# Mutating a minibinder against a Pseudoxanthomonas receiver domain

The starting design was a 92-residue helical minibinder set against a response regulator receiver domain-containing protein from Pseudoxanthomonas. All structures, and all verdicts on whether a mutation helped binding, came from computation rather than measurement.

Target sequence: MTDARRLLLIDDEVDLLDILSDAFEIAGFEVVTAIDGQKAMACLHDGTHFDVVISDVAMPGNISGIDVAREAAALYPDARVILASGHPRAELPPLPDRVRYLPKPYRVTQLLQTINAAD

Starting binder: SEKKLVKAAVEVFKDNIEDLDEIIEALEKMRDGKIPIISAIFQFLDVVEKYPDEKEFLRELGKVRREFGGFRDFKLRLLELMKEAREKVKAQ

The predicted pose of the binder on its target:
């Protein structure tokens, strides 16, 4: 019934988000999507538990992917929180230790390894 | 619909047919069972993200995808449409 891992997927490009969601559903995840940081924050706070949170860094509005990643890491101690960026890690502000950085472009194996990595 | 998607793809890839070739190769490998569907989706997305300002292409892609109910049922038709776009680019 709830054996599938639940994934929050955040990206501002809705048509790309839909296709990426299809990929994760094919991989066996139960996917919830958010098109911006405000929606993502609402999802994080609605009482739904997430096992994986994947966010793009750059999104329109006042709430960035970094803000979302920090909030997710604080709310879900056991969740895998991943921040995907086309910018080098050194150009990003400091991240909580639990937040994993994934450089774009990334291979499927890198993404799945990051999702499944032991702490 | 499909005609608009092909037309939009021609506009996106008219100066970069190599990128369209890359999409087609990934989709053909998927069709032939040489790579998993998820790998083909990511290779497709990697190419598409090179063109972040091409909103019409993304919109028409989304429309046709939704008509099929998702990528799993759309994937072979997508391959056919991208091949059609490639032929039209070559004809220009």

The binder's third helix supplied nonpolar contacts: Ile38 and Ile41 lay against target Ala23, Phe42 against Val108, and Leu45 against Ile19 and Leu20. On its fourth helix, Leu58 and Leu61 touched target Glu13 and Ile19, while Lys55, Arg65 and Arg66 formed salt bridges with Glu13, Asp22 and Asp15, respectively. On its fifth, Phe71 and Arg72 met target Asp22 and Ile26.

## 1. Positions 44, 70 and 72

Mutating phenylalanine 44 to tyrosine, glycine 70 to arginine and arginine 72 to glutamine produced far looser predicted binding than the running best, then the starting design. Binder Phe44 had made no steady contact, loop residue Gly70 had grazed target Asp22, and Arg72 had rested on target Ile26. The mutant could not be placed confidently. Losing a flexible glycine may have strained the loop, but no single mutation could be blamed.

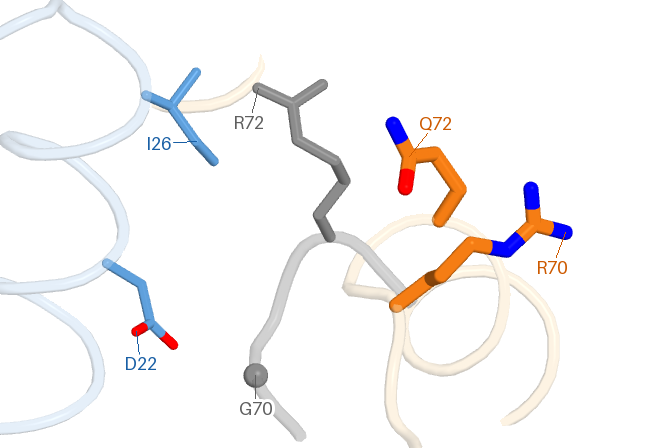
Arginine 72 to glutamine and glycine 70 to arginine, overlaid on the earlier pose, with old side chains gray, new ones orange and target Asp22 and Ile26 blue. Here and below, any dashes link polar atoms that lie close in one sampled model; some don't hold up in repeat predictions, and the text doesn't count them.

## 2. Position 45

Leucine 45 to phenylalanine was predicted to reduce affinity relative to the running best. The leucine had nestled against target Ile19 and Leu20, and no reliable pose emerged without it. Both side chains are hydrophobic, so the likely problem was the shape of a broad, rigid ring.

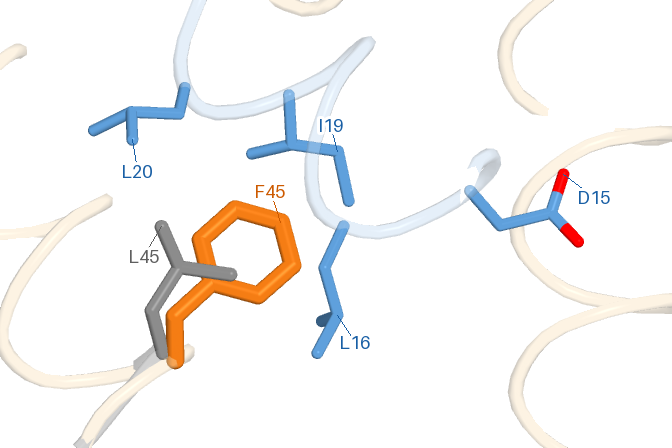
Leucine 45 to phenylalanine, overlaid on the earlier pose near target Leu16, Ile19 and Leu20.

## 3. Position 42

The phenylalanine 42 to leucine mutant kept about the same predicted affinity. Leucine retained the contact with target Val108 and also reached Leu111, while binder Ile37 settled against target Ile26. The aromatic ring appeared dispensable, but the added contacts brought no clear gain, and the mutation was not carried forward.

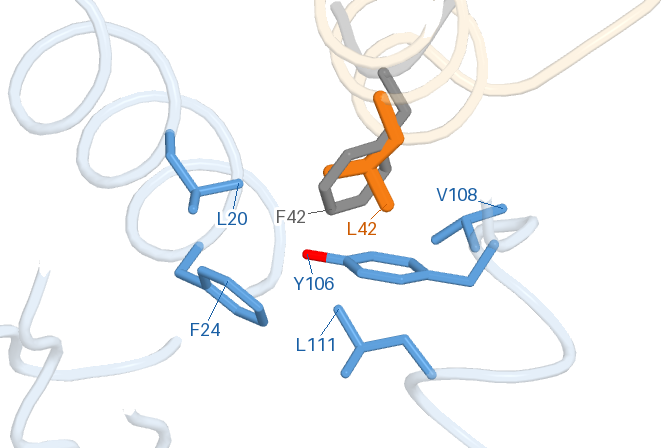
Phenylalanine 42 to leucine, near target Val108 and Leu111.

## 4. Positions 61, 66 and 71

With leucine 61 to tryptophan, arginine 66 to phenylalanine and phenylalanine 71 to valine in place, modelled binding was much weaker than for the running best. Binder Leu61 had touched target Ile19, Arg66 had paired with Asp15, and Phe71 had leaned on Asp22 and hydrogen-bonded to it through the backbone. The mutant's placement was uncertain. Crowding, a lost charge or reduced packing could each have contributed.

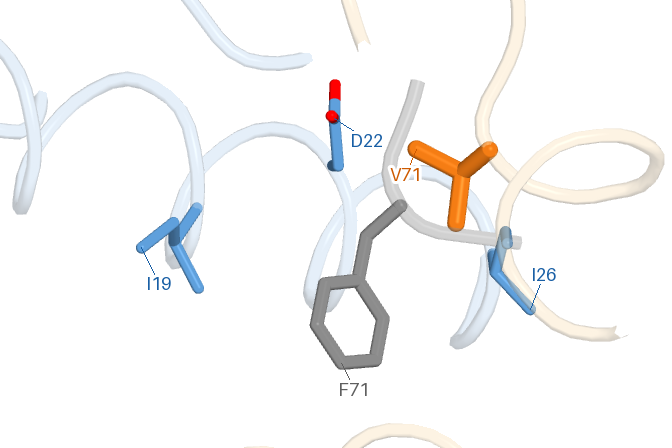
Phenylalanine 71 to valine, near target Ile19, Asp22 and Ile26.

## 5. Position 41

Isoleucine 41 to lysine gave a binder predicted to be far looser than the running best. The isoleucine had covered target Ala23, and the mutant had no dependable pose. Alanine's methyl group offers a charge no partner, so burying lysine there was probably costly.

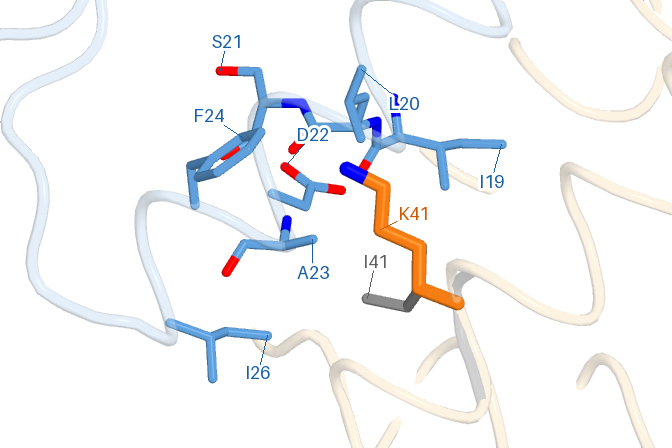
Isoleucine 41 to lysine, overlaid on the earlier pose near target Ile19, Asp22 and Ala23.

## 6. Positions 55, 58 and 70

For lysine 55 to arginine, leucine 58 to valine and glycine 70 to glutamine, the takeaway was that computed binding deteriorated. Binder Lys55 and Leu58 had both engaged target Glu13, and Gly70 had brushed Asp22. The new arrangement was unresolved. Arginine preserved the charge, but valine is shorter than leucine and less suited to helices, and the loop glycine was again missing.

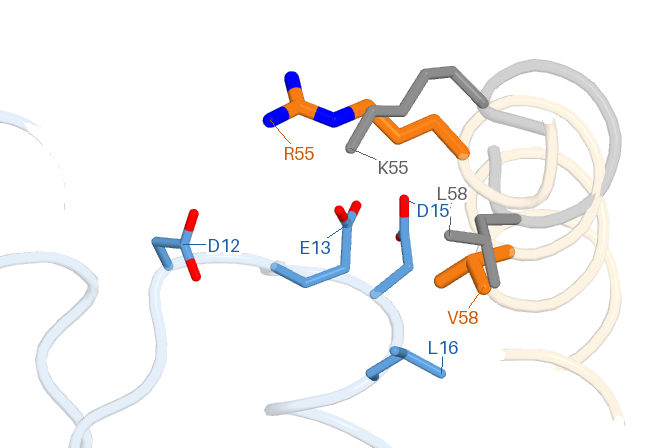
Leucine 58 to valine and lysine 55 to arginine, overlaid on the earlier pose near target Glu13, Asp15 and Leu16.

## 7. Positions 38, 62 and 70

Isoleucine 38 to valine, glycine 62 to tyrosine and glycine 70 to tyrosine produced much looser predicted binding than the running best. Binder Ile38 had sat against target Ala23, while the glycines had skimmed Asp15 and Asp22. No convincing complex was found. Tyrosines may not have fitted where glycines allowed a close approach, though the smaller valine could also have mattered.

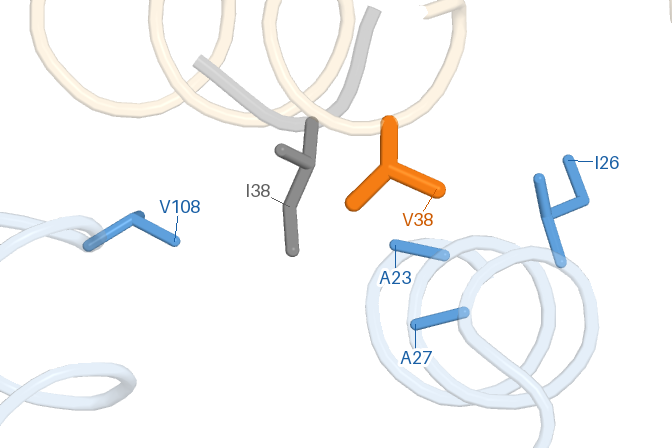
Isoleucine 38 to valine, near target Ala23, Ile26, Ala27 and Val108.

## 8. Position 72

Arginine 72 to glutamate was predicted to preserve affinity and was not adopted. Glutamate only grazed target Ile26, where arginine had packed, and binder Ile37 gained contact with that residue. Tolerance of a charge reversal suggested that the positive charge mattered little here.

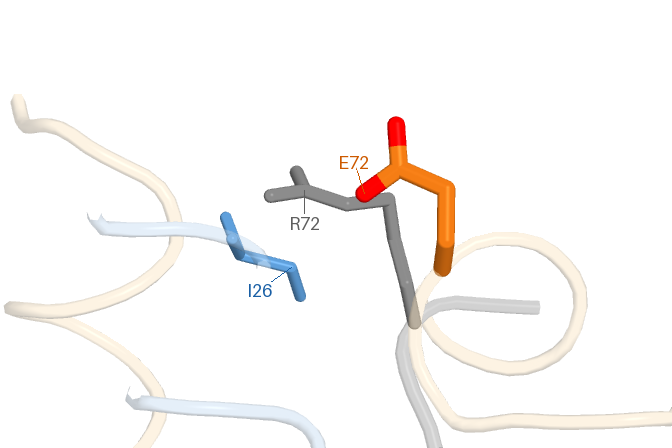
Arginine 72 to glutamate, beside target Ile26.

## 9. Position 42

The phenylalanine 42 to tyrosine mutant lost predicted affinity. The original ring had touched target Val108, and the mutant could not be positioned with confidence. Since the smaller leucine had been tolerated, the added hydroxyl may have made the side chain too long for this spot.

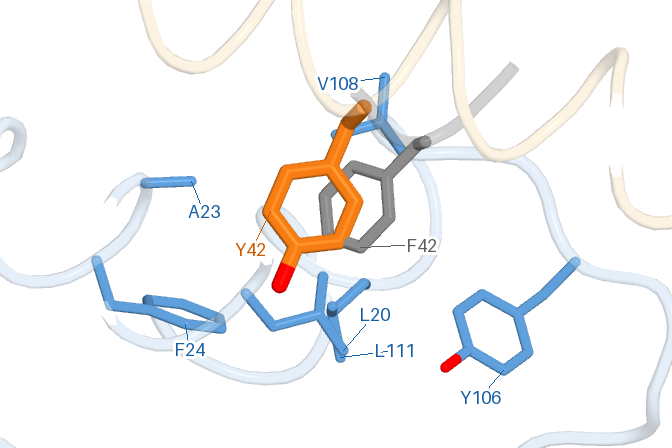
Phenylalanine 42 to tyrosine, near target Leu20, Phe24, Val108 and Leu111.

## 10. Positions 45, 59 and 65

With leucine 45 to tyrosine, arginine 59 to asparagine and arginine 65 to lysine in place, expected binding was far weaker than for the running best. Binder Leu45 had contacted target Ile19 and Leu20, Arg59 had scarcely reached Asp15, and Arg65 had lain across Asp18 while pairing with Asp22. No trustworthy pose resulted. Trouble with a ring at 45 would agree with mutant 2, but the other mutations remained suspects.

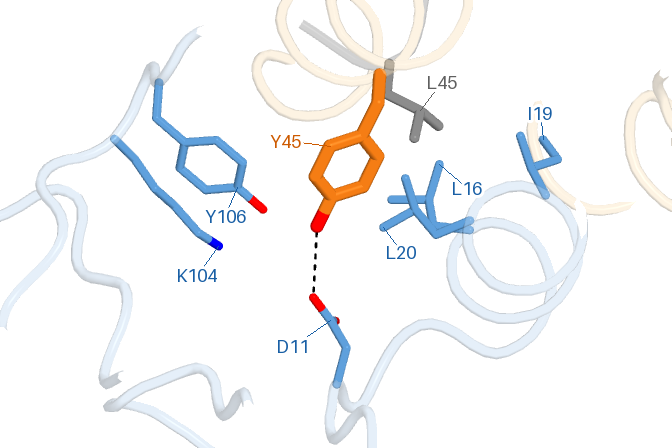
Leucine 45 to tyrosine, near target Leu16, Ile19 and Leu20.

## 11. Positions 43, 49 and 77

Glutamine 43 to aspartate, glutamate 49 to tyrosine and arginine 77 to lysine gave a binder predicted to be tighter than the running best. On the third helix, Tyr49 packed against target Leu16, which glutamate had hardly reached, and binder Asp46 gained a salt bridge with target Arg107. Positions 43 and 77 had no steady target contact before or after. Covering a leucine with a ring was a plausible benefit, though it was never tested alone. All three mutations entered the new running best.

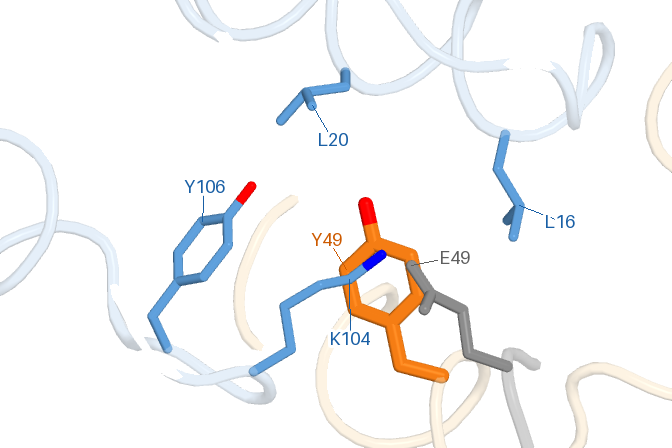
Glutamate 49 to tyrosine, near target Leu16, Leu20, Lys104 and Tyr106.

## 12. Position 59

For arginine 59 to leucine, the verdict was that computed binding held steady. Both side chains made only glancing contact with target Asp15, so there was apparently little to lose. The running best kept arginine.

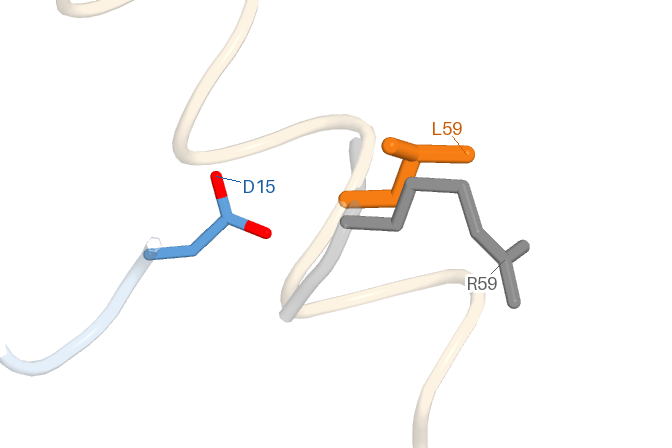
Arginine 59 to leucine, beside target Asp15.

## 13. Positions 37, 61 and 71

Isoleucine 37 to methionine, leucine 61 to lysine and phenylalanine 71 to serine produced far looser modelled binding than the running best. Binder Ile37 had lightly touched target Ile26, Leu61 had covered Ile19, and Phe71 had engaged Asp22. The mutant's pose was unreliable. Placing a charge against isoleucine and removing a large ring were both plausible causes.

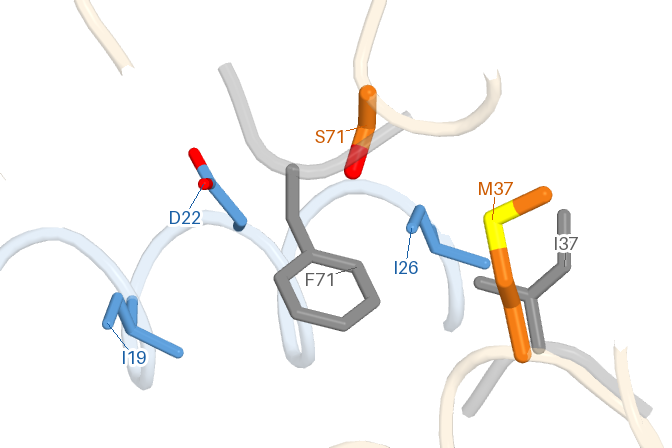
Phenylalanine 71 to serine and isoleucine 37 to methionine, overlaid on the earlier pose near target Ile19, Asp22 and Ile26.

## 14. Position 52

Proline 52 to leucine was predicted to enhance affinity over the running best. The loop proline had made no steady contact, whereas leucine reached target Leu16, which binder Leu58 stopped touching. The gain may have come from better nonpolar coverage of that residue or from a more flexible loop. Leu52 was carried forward.

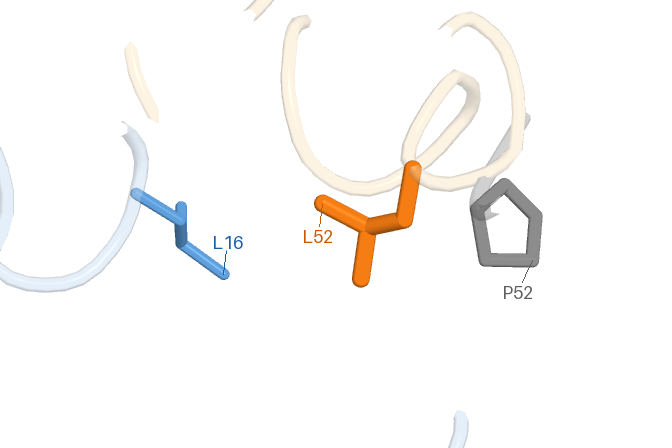
Proline 52 to leucine, beside target Leu16.

## 15. Position 42

The phenylalanine 42 to aspartate mutant gained predicted affinity and became the running best. In the preceding design, the ring had touched target Ala23, Val108 and Leu112. Aspartate stayed against Val108, packed and formed a salt bridge with Arg107, and hydrogen-bonded to Thr109 and to the backbone of Val108 and Thr109. A short carboxylate suits exposed backbone amides at the start of a helix, which may explain why it helped where leucine and tyrosine, tried in the starting design, had not.

Nearby, binder Asp43 gained a salt bridge with target Arg107, Ile38 reached Val108, and Leu45 reached Leu16. Binder Ile37, Ile41 and Asp46 lost their packing against target Ile26, Asp22 and Arg107, respectively.

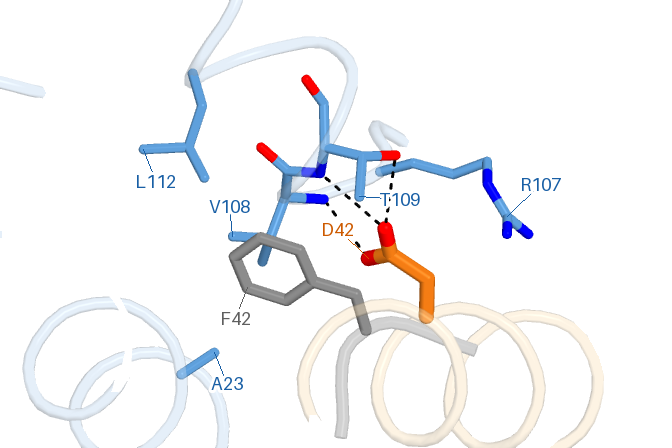
Phenylalanine 42 to aspartate, near target Arg107, Val108 and Thr109.

## 16. Positions 44, 45 and 71

With phenylalanine 44 to histidine, leucine 45 to aspartate and phenylalanine 71 to histidine in place, predicted binding was much weaker than for the running best. Binder Phe44 had grazed target Ile19, Leu45 had contacted Leu16, Ile19 and Leu20, and Phe71 had met Asp22. No firm placement emerged. A carboxylate facing that hydrophobic patch was a likely liability, although the histidines may have contributed.

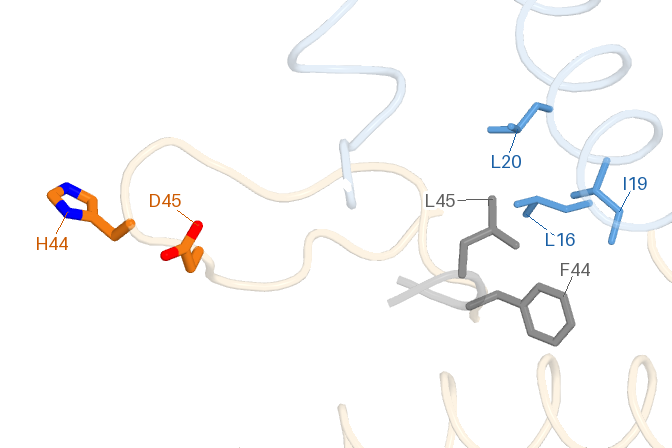
Leucine 45 to aspartate and phenylalanine 44 to histidine, overlaid on the earlier pose near target Leu16, Ile19 and Leu20.

## The final design and what the target favored

Mutant 15 was the best overall, with a confidently modelled interface and far better predicted binding than the start. It carried Asp42, Asp43, Tyr49, Leu52 and Lys77, although Leu52 was no longer among the steady contacts in the final model.

Final binder: SEKKLVKAAVEVFKDNIEDLDEIIEALEKMRDGKIPIISAIDDFLDVVYKYLDEKEFLRELGKVRREFGGFRDFKLKLLELMKEAREKVKAQ

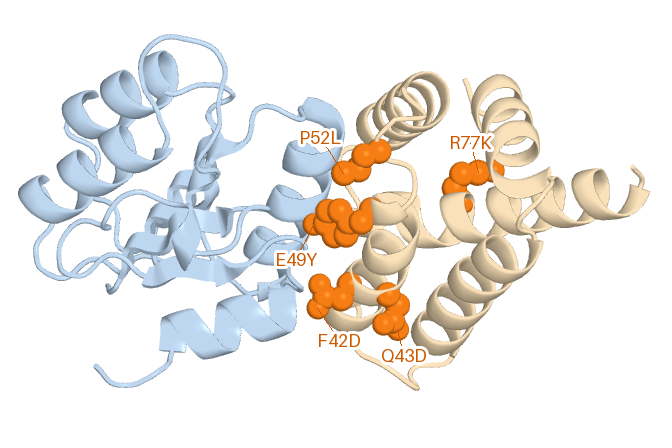
The final complex, with the target pale blue, the binder pale orange and side chains differing from the start as orange spheres.

The predictions favored a nonpolar center with complementary charges around it. Binder Ile38, Ile41, Leu45, Tyr49 and Leu61 covered the target's hydrophobic stretch from Leu16 to Ala27. On one flank, binder Asp42 engaged target Arg107, Val108 and Thr109, with Asp43 and Asp46 also pairing with Arg107. On the other, binder Lys55, Arg65 and Arg66 matched target Glu13, Asp15, Asp18 and Asp22. Binder positions 59 and 72 each tolerated a very different side chain.

The predictions argued against lysine at binder position 41, phenylalanine at 45 and tyrosine at 42. Replacing binder Leu61, Gly70 or Phe71, or putting a charge at 45, also looked risky, though that evidence came only from combined mutations.